The target is the exodeoxyribonuclease 7 small subunit from Actinomycetes.

Target sequence: MSEPELSYEQAREQLVEVVTRLESGGVPLAESMTLWERGEQLAKICQSWLDGATAKIEAARATDGMGDGEA

Starting minibinder sequence: DSDAEKRIKEIQEEMSKMKKEMKKNWNDDESEEVKELTKKMDETIDEVSKKVFDAEGDDDDDDDDDIEELLLILLLILKLEFIFFRIILSA

This is the structural model for those sequences.
Amino acid sequence: MSEPELSYEQAREQLVEVVTRLESGGVPLAESMTLWERGEQLAKICQSWLDGATAKIEAARATDGMGDGEA
Amino acid sequence: DSDAEKRIKEIQEEMSKMKKEMKKNWNDDESEEVKELTKKMDETIDEVSKKVFDAEGDDDDDDDDDIEELLLILLLILKLEFIFFRIILSA
């Protein structure tokens, strides 16, 4: 129950594992719903990283146009 | 370099294939859930393609690795949604 700090890499690895398990089939419906809920949680963590990376890229482009790297 | 561009293109093609498979299934058994999932996939593919296109217009090499990771994660999210949708339709 204590998972306060999933790193991006850990979240990605677990997301891959969830997707692979669901893709292989043979998982009961109840377990599939649990895996899917876990996958959504992991996806949110990965999406937060993606949102941060996108904002960083947009900010870098704006700053690059100014020529001052400290802004 | 050309390796990163090739991987991005492959991911985009796989997303496109998944989108087409979703639409094929929607014709057979469509429901509000199928429509919502298809819309989600279309929006995600569109957003990813936009980010890839915008980033590729930039001469910054460091951004290519971040974009590749972004596409990989979005592909995984789309696979998750697609597979779960197929499981629900089977239930």

All structures and binding effects described here are computed, and none has been measured.

Is this binder improved by mutating alanine 55 to glutamine and isoleucine 73 to tyrosine?

Prediction: It appears not; binding worsens. The mutations lie in the binder's second and third helices, respectively. Neither design settles reliably on the target, so contacts cannot explain the loss, and the starting design remains the parent sequence.

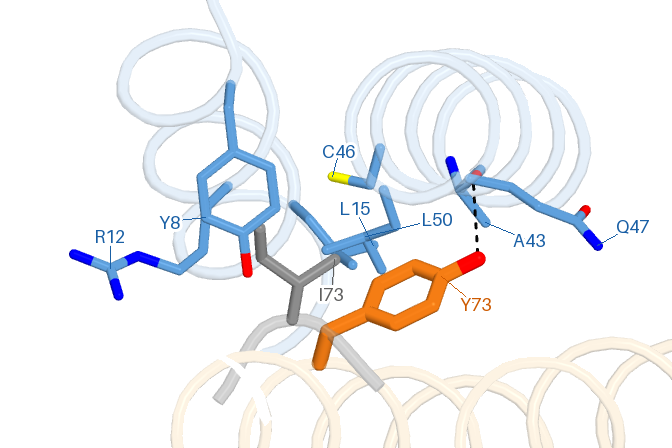
Isoleucine 73 to tyrosine, with the old side chain in gray, the new one in orange, and target residues including Tyr8, Arg12 and Cys46 in blue. Only one of the repeated predictions is pictured each time, with dashes for its possible hydrogen bonds; some don't hold up in repeat predictions, and the text doesn't count them.

Which direction does affinity move with leucine 76 to threonine and leucine 80 to valine?

Prediction: Downward. Both mutations put smaller, beta-branched residues into the third helix. These generally suit helices less well than leucine does, a possible cause, though the binder's placement is uncertain before and after.

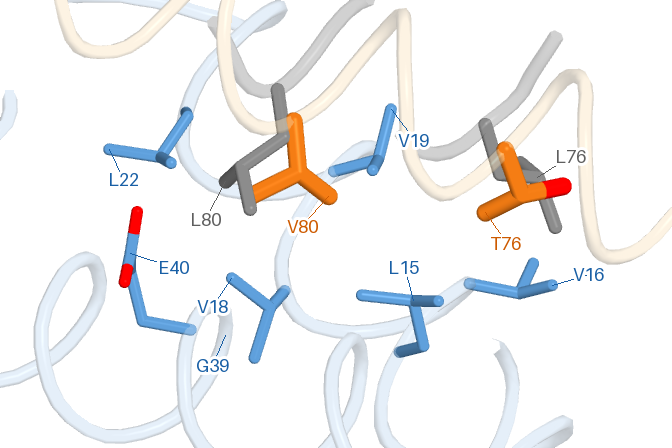
Leucine 76 to threonine and leucine 80 to valine, with target Leu15, Val16 and Val19.

True or false: the mutant with lysine 51 to glutamate and phenylalanine 84 to leucine binds less tightly than the parent sequence.

Prediction: True, it binds less tightly. The second helix has a charge reversed and the third loses an aromatic ring. With no trustworthy model of the complex, neither mutation can be singled out.

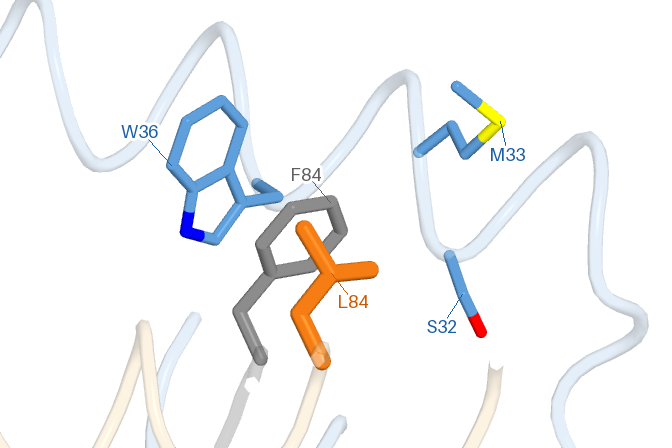
Phenylalanine 84 to leucine, with target Ser32, Met33 and Trp36.

Does pairing isoleucine 73 to tryptophan with isoleucine 83 to lysine do anything to binding?

Prediction: Yes, it weakens it. A greasy stretch of the third helix receives a bulky ring and a positive charge, and the binder still finds no definite position.

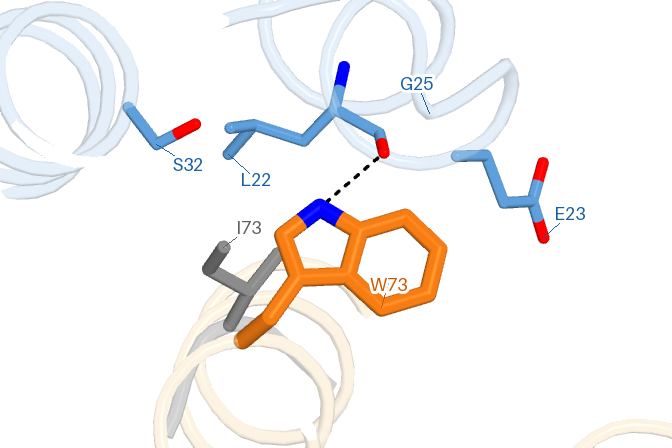
Isoleucine 73 to tryptophan, with the old binder laid onto the new pose and target Leu22, Glu23, Gly25 and Ser32 drawn.

Is the binder improved by glutamate 81 to leucine together with isoleucine 83 to lysine?

Prediction: It appears not; binding declines. The third helix trades a charge for a hydrophobic group at one site and does the reverse nearby. The docking remains too uncertain to supply a reason.

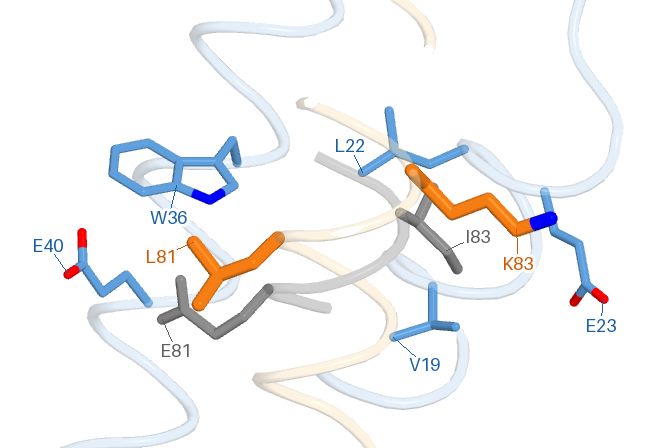
Glutamate 81 to leucine and isoleucine 83 to lysine, with target Leu22, Glu23 and Trp36.

Which way does affinity go with glutamate 69 to tryptophan and glutamate 81 to lysine?

Prediction: Down. The third helix gives up two acidic side chains for an aromatic and a basic one, but there are no dependable contacts to compare.

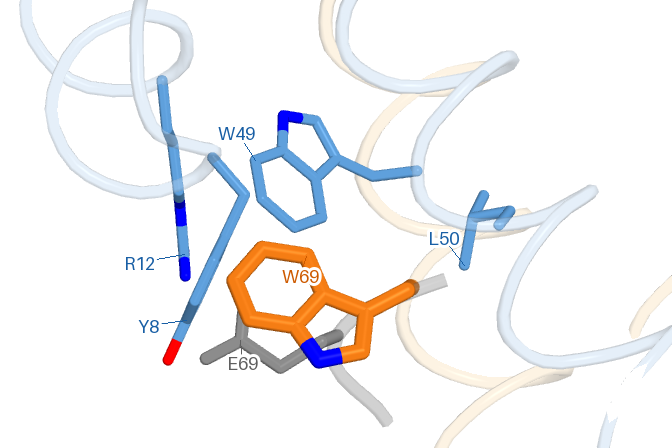
Glutamate 69 to tryptophan, with target Tyr8, Arg12, Trp49 and Leu50.

True or false: aspartate 63 to asparagine plus glutamate 69 to lysine gives looser binding than the parent sequence.

Prediction: False; binding is roughly equal. Making the early part of the third helix less negative leaves the complex unresolved, and the mutations are not kept.

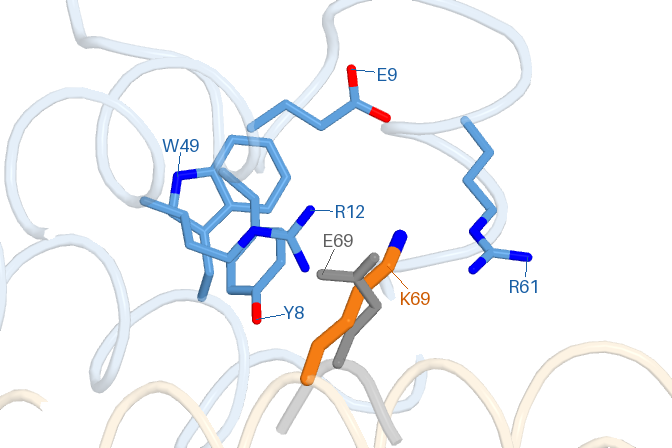
Glutamate 69 to lysine, with target Tyr8, Glu9 and Arg12.

Does phenylalanine 84 to leucine, on its own, affect binding at all?

Prediction: Yes, it weakens it. Losing the ring is unfavorable in the starting design even without the mutation at 51, although neither model is firm enough to show why.

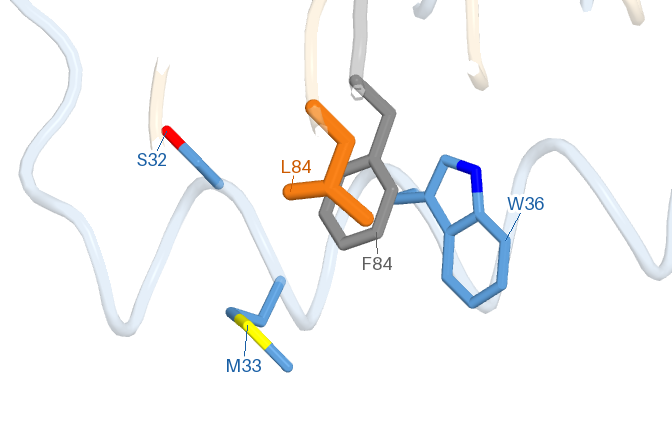
Phenylalanine 84 to leucine, beside target Ser32, Met33 and Trp36.

Is the binder improved by glutamate 36 to lysine and aspartate 66 to isoleucine?

Prediction: It appears so, and a well-defined complex emerges. The binder's Ile66, in the third helix, rests against target Ala53 and Ile57, a nonpolar patch that plausibly suits it better than a charged aspartate. Its Lys36, in the second helix, makes no lasting contact with the target but could contribute indirectly. This mutant becomes the parent sequence.

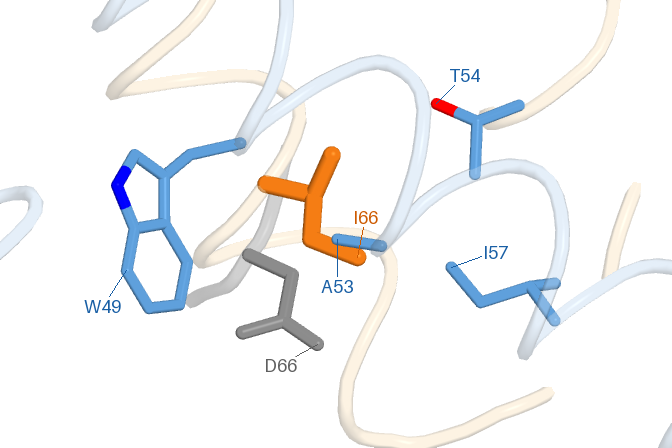
Aspartate 66 to isoleucine, with target Trp49, Ala53, Thr54 and Ile57.

Which direction does affinity move with aspartate 58 to glutamine and isoleucine 83 to alanine?

Prediction: Upward. Binder position 58, in the second helix, stays against target Arg61, exchanging a salt bridge for a hydrogen bond. The binder's Ala83 touches target Leu22 and Glu23 just as isoleucine did. Elsewhere, binder Lys79 gains packing with target Glu23, Glu81 a hydrogen bond to target Trp36, and Phe84 contact with target Ser32. A smaller residue at 83 may let the helix sit closer, though the mutations are not tested apart. Both are carried forward.

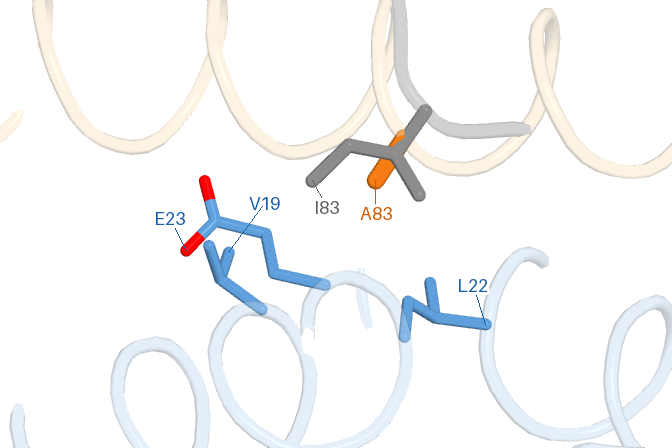
Isoleucine 83 to alanine, with target Val19, Leu22 and Glu23.

True or false: the serine 31 to lysine mutant binds less tightly than the parent sequence.

Prediction: False; it binds more tightly. Neither residue at this second-helix position steadily touches the target, so the effect is presumably indirect. Binder Leu37 gains packing on target Met33 and a backbone hydrogen bond to target Trp36, which binder Thr38 now also touches. Meanwhile binder Lys40 and Leu80 lose contact with target Glu40, and binder Ile77 with target Gln47. Lys31 joins the parent sequence.

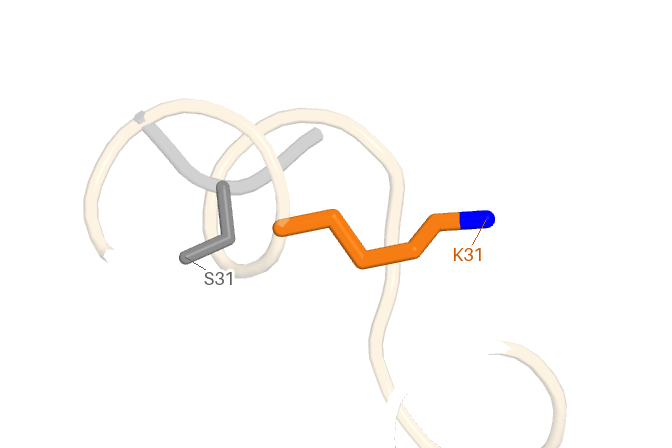
Serine 31 to lysine, with the old binder laid onto the new pose and no target residue near enough to draw.

Does phenylalanine 84 to methionine do anything to binding?

Prediction: Yes, it weakens it. Methionine keeps the ring's contacts with target Met33 and Trp36 and adds Ser32. However, binder Leu37 and Thr38 lose the contacts they have just gained, and binder Glu81, while hydrogen-bonding to target Trp36, comes close to the like-charged target Glu40. These surrounding changes may account for the loss, so Phe84 stays for this round.

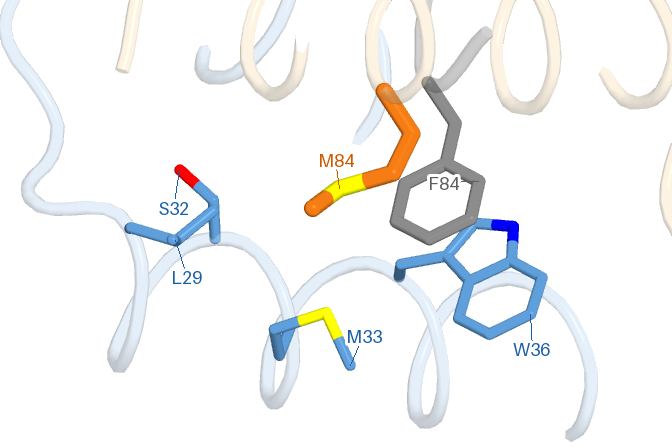
Phenylalanine 84 to methionine, with target Leu29, Ser32, Met33 and Trp36.

Is the binder improved by leucine 70 to arginine?

Prediction: It appears not; binding worsens. Like the leucine, this third-helix arginine lies against target Leu50. It adds a salt bridge to target Asp51 and hydrogen bonds to Thr54 and the Leu50 backbone. Yet binder Ile73 loses touch with target Leu50, and binder Glu47 loses its hydrogen bond to target Gln47. The new polar bonds may not repay the cost of disturbing neighbors and drawing a charge out of water.

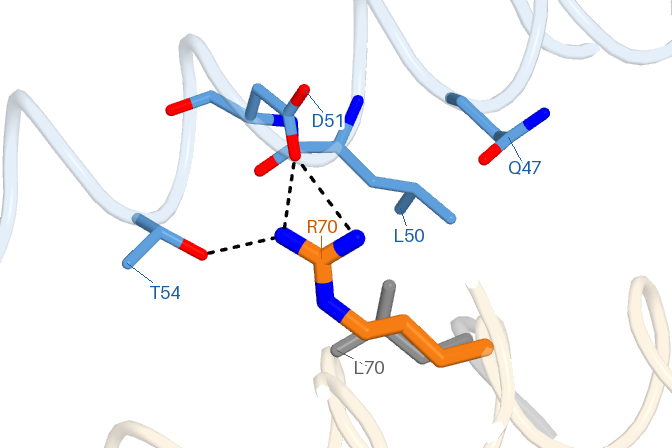
Leucine 70 to arginine, with target Gln47, Leu50, Asp51 and Thr54.

Where does affinity go with lysine 79 to asparagine and glutamate 81 to asparagine?

Prediction: Downward. The binder's Lys79 lies across target Val19 and forms a salt bridge with Glu23, whereas the short, neutral asparagine only grazes them. At binder position 81, packing on target Trp36 gives way to a hydrogen bond, and the second helix loses some contacts with target Trp36 and Glu40. Lost reach and charge at 79 are a plausible cause, but either mutation could be responsible.

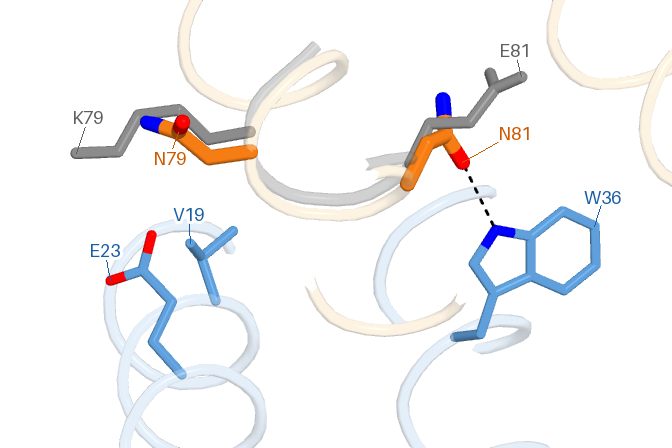
Lysine 79 and glutamate 81, each to asparagine, with target Val19, Glu23 and Trp36.

True or false: the mutant with aspartate 60 to methionine and glutamate 81 to aspartate binds less tightly than the parent sequence.

Prediction: True, its binding is weaker. The binder's Asp60, in a loop, forms a salt bridge with target Arg61, while methionine finds no stable partner. Binder Asp63 loses its bridge to that arginine too. At binder position 81, the shorter aspartate scarcely reaches target Trp36.

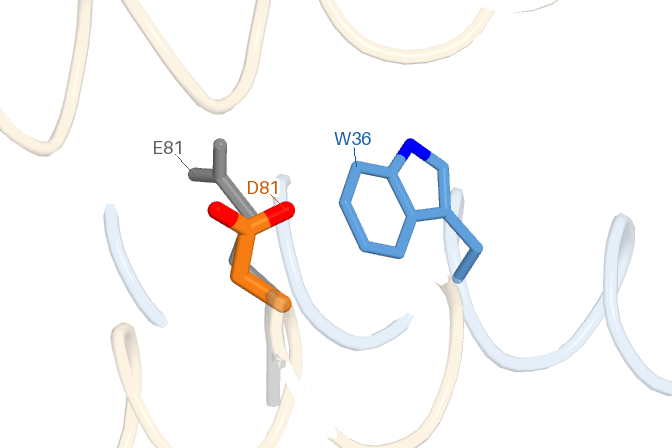
Glutamate 81 to aspartate, with target Trp36.

Does glutamate 81 to aspartate alone change binding?

Prediction: Yes, it weakens it. The charge is unchanged, but a side chain one carbon shorter only brushes target Trp36, where glutamate leans against it. Binder Leu37 and Thr38 also lose contacts around target Met33 and Trp36. Length therefore seems to matter here, and this mutation could explain at least part of the preceding loss.

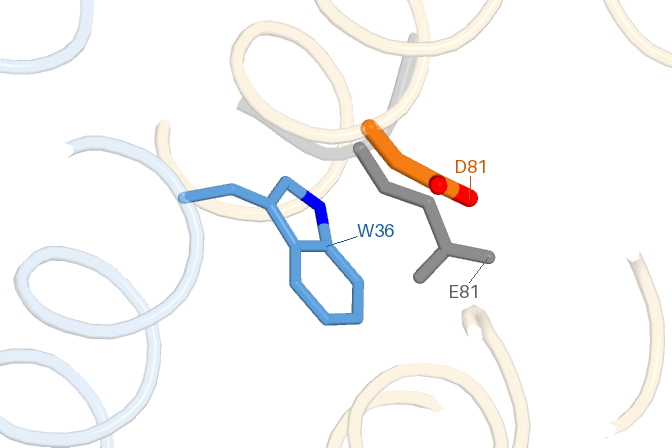
The single mutation glutamate 81 to aspartate, beside target Trp36.

Is the binder improved by aspartate 63 to phenylalanine and alanine 91 to glutamine?

Prediction: It appears so. Early in the binder's third helix, Phe63 gives up the salt bridge with target Arg61 and instead packs against that residue and Ile57. An aromatic ring suits both a hydrocarbon side chain and arginine's flat, charged tip. At the binder's tail, Gln91 rests on target Leu29, which alanine hardly reaches. Either gain may offset binder Ile73 slipping away from target Arg12 and Leu50, and both mutations enter the parent sequence.

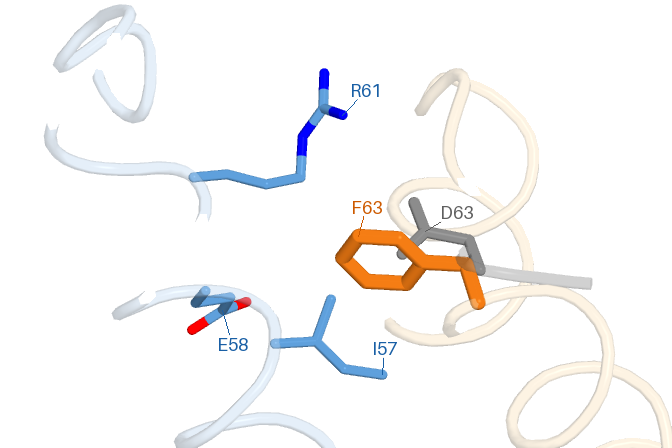
Aspartate 63 to phenylalanine, with target Ile57, Glu58 and Arg61.

Which direction does affinity move with lysine 79 to arginine and phenylalanine 84 to leucine?

Prediction: Upward. The binder's Arg79 preserves lysine's contact with target Val19 and salt bridge to Glu23, and now packs against Glu23 as well. Its Leu84 retains target Trp36 but lets go of Ser32 and Met33, while binder Leu72 leaves target Arg12. Since leucine at 84 is unfavorable in the starting design, either arginine supplies the gain or the altered background changes what suits that site. Both mutations are kept.

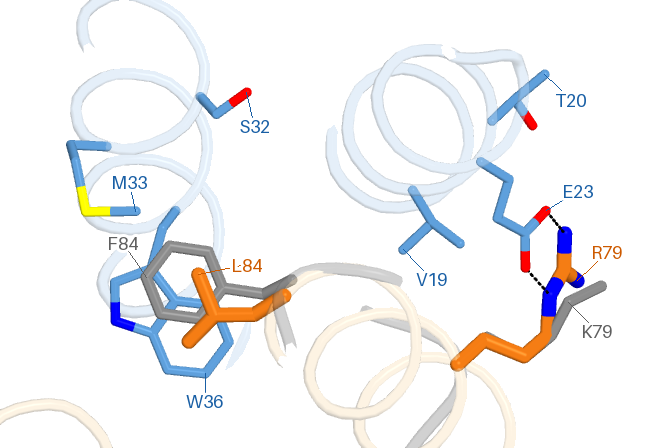
Lysine 79 to arginine and phenylalanine 84 to leucine, with target Val19, Glu23, Met33 and Trp36.

True or false: the mutant with leucine 76 to glutamine and alanine 83 to tyrosine binds less tightly than the parent sequence.

Prediction: True, and by a wide margin. The binder's Leu76 covers target Leu15 and Val16, but the polar glutamine keeps only Leu15. Its Ala83 fits against target Leu22 and Glu23, whereas the much larger tyrosine merely skims Leu22. The whole binder shifts, and its Leu37 loses hold of target Met33 and Trp36. Polarity on a greasy patch, bulk in a tight space, or both could be the cause, and neither mutation is kept.

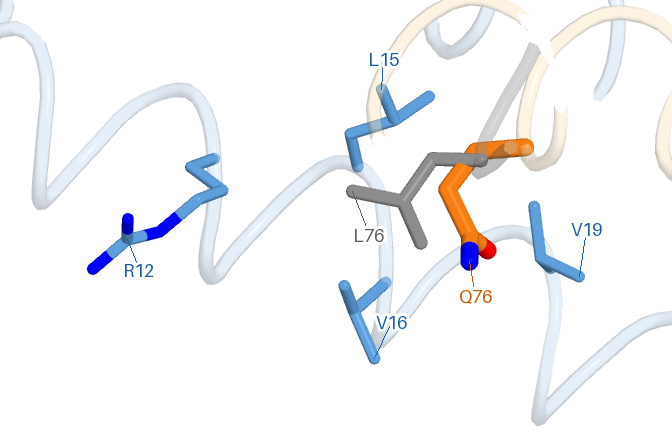
Leucine 76 to glutamine, with target Arg12, Leu15, Val16 and Val19.

The best design is thus the parent sequence carrying Lys31, Lys36, Gln58, Phe63, Ile66, Arg79, Ala83, Leu84 and Gln91. It has a confidently modelled interface and is predicted to bind far better than the start.

Final sequence: DSDAEKRIKEIQEEMSKMKKEMKKNWNDDEKEEVKKLTKKMDETIDEVSKKVFDAEGQDDDDFDDIIEELLLILLLILRLEFALFRIILSQ

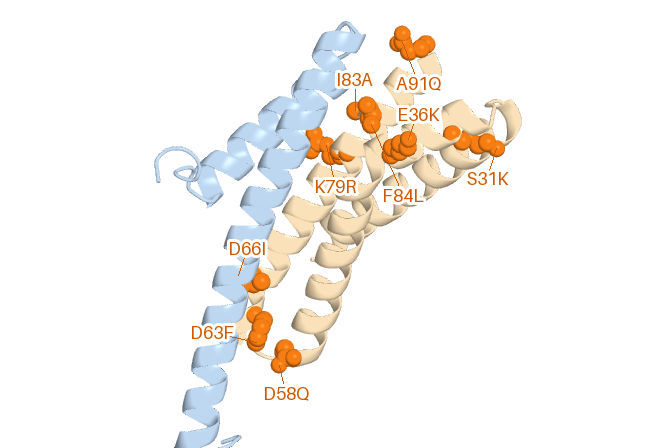
The final complex, with the target in pale blue, the binder in pale orange, and side chains that differ from the start as orange spheres.

For this target, the predictions favor a largely hydrophobic face along the binder's third helix. Phe63 covers target Ile57 and Arg61, Ile66 meets target Ala53, and Leu70 meets target Leu50. Further along, Ile73 lies on target Tyr8, Arg12 and Cys46, Leu76 on target Leu15 and Val16, and Ile77 on target Ala43. A small residue at 83 and Ile87 meet target Leu22. Target Trp36 is a hub, surrounded by binder Leu80, Leu84 and the long Glu81, with Leu37 and Met41 joining from the second helix.

Around this face, the models favor complementary polar partners: a long, positive side chain at binder position 79 for target Glu23, binder Glu69 for target Arg12, binder Lys51 for target Asp51, and binder Gln58 and Asp60 for target Arg61. They also favor lysine at 31, away from the interface. They disfavor arginine at 70, aspartate at 81 and methionine at 84. On the less certain evidence of paired mutations, they also argue against a short, neutral residue at 79, a polar one at 76 and a bulky one at 83.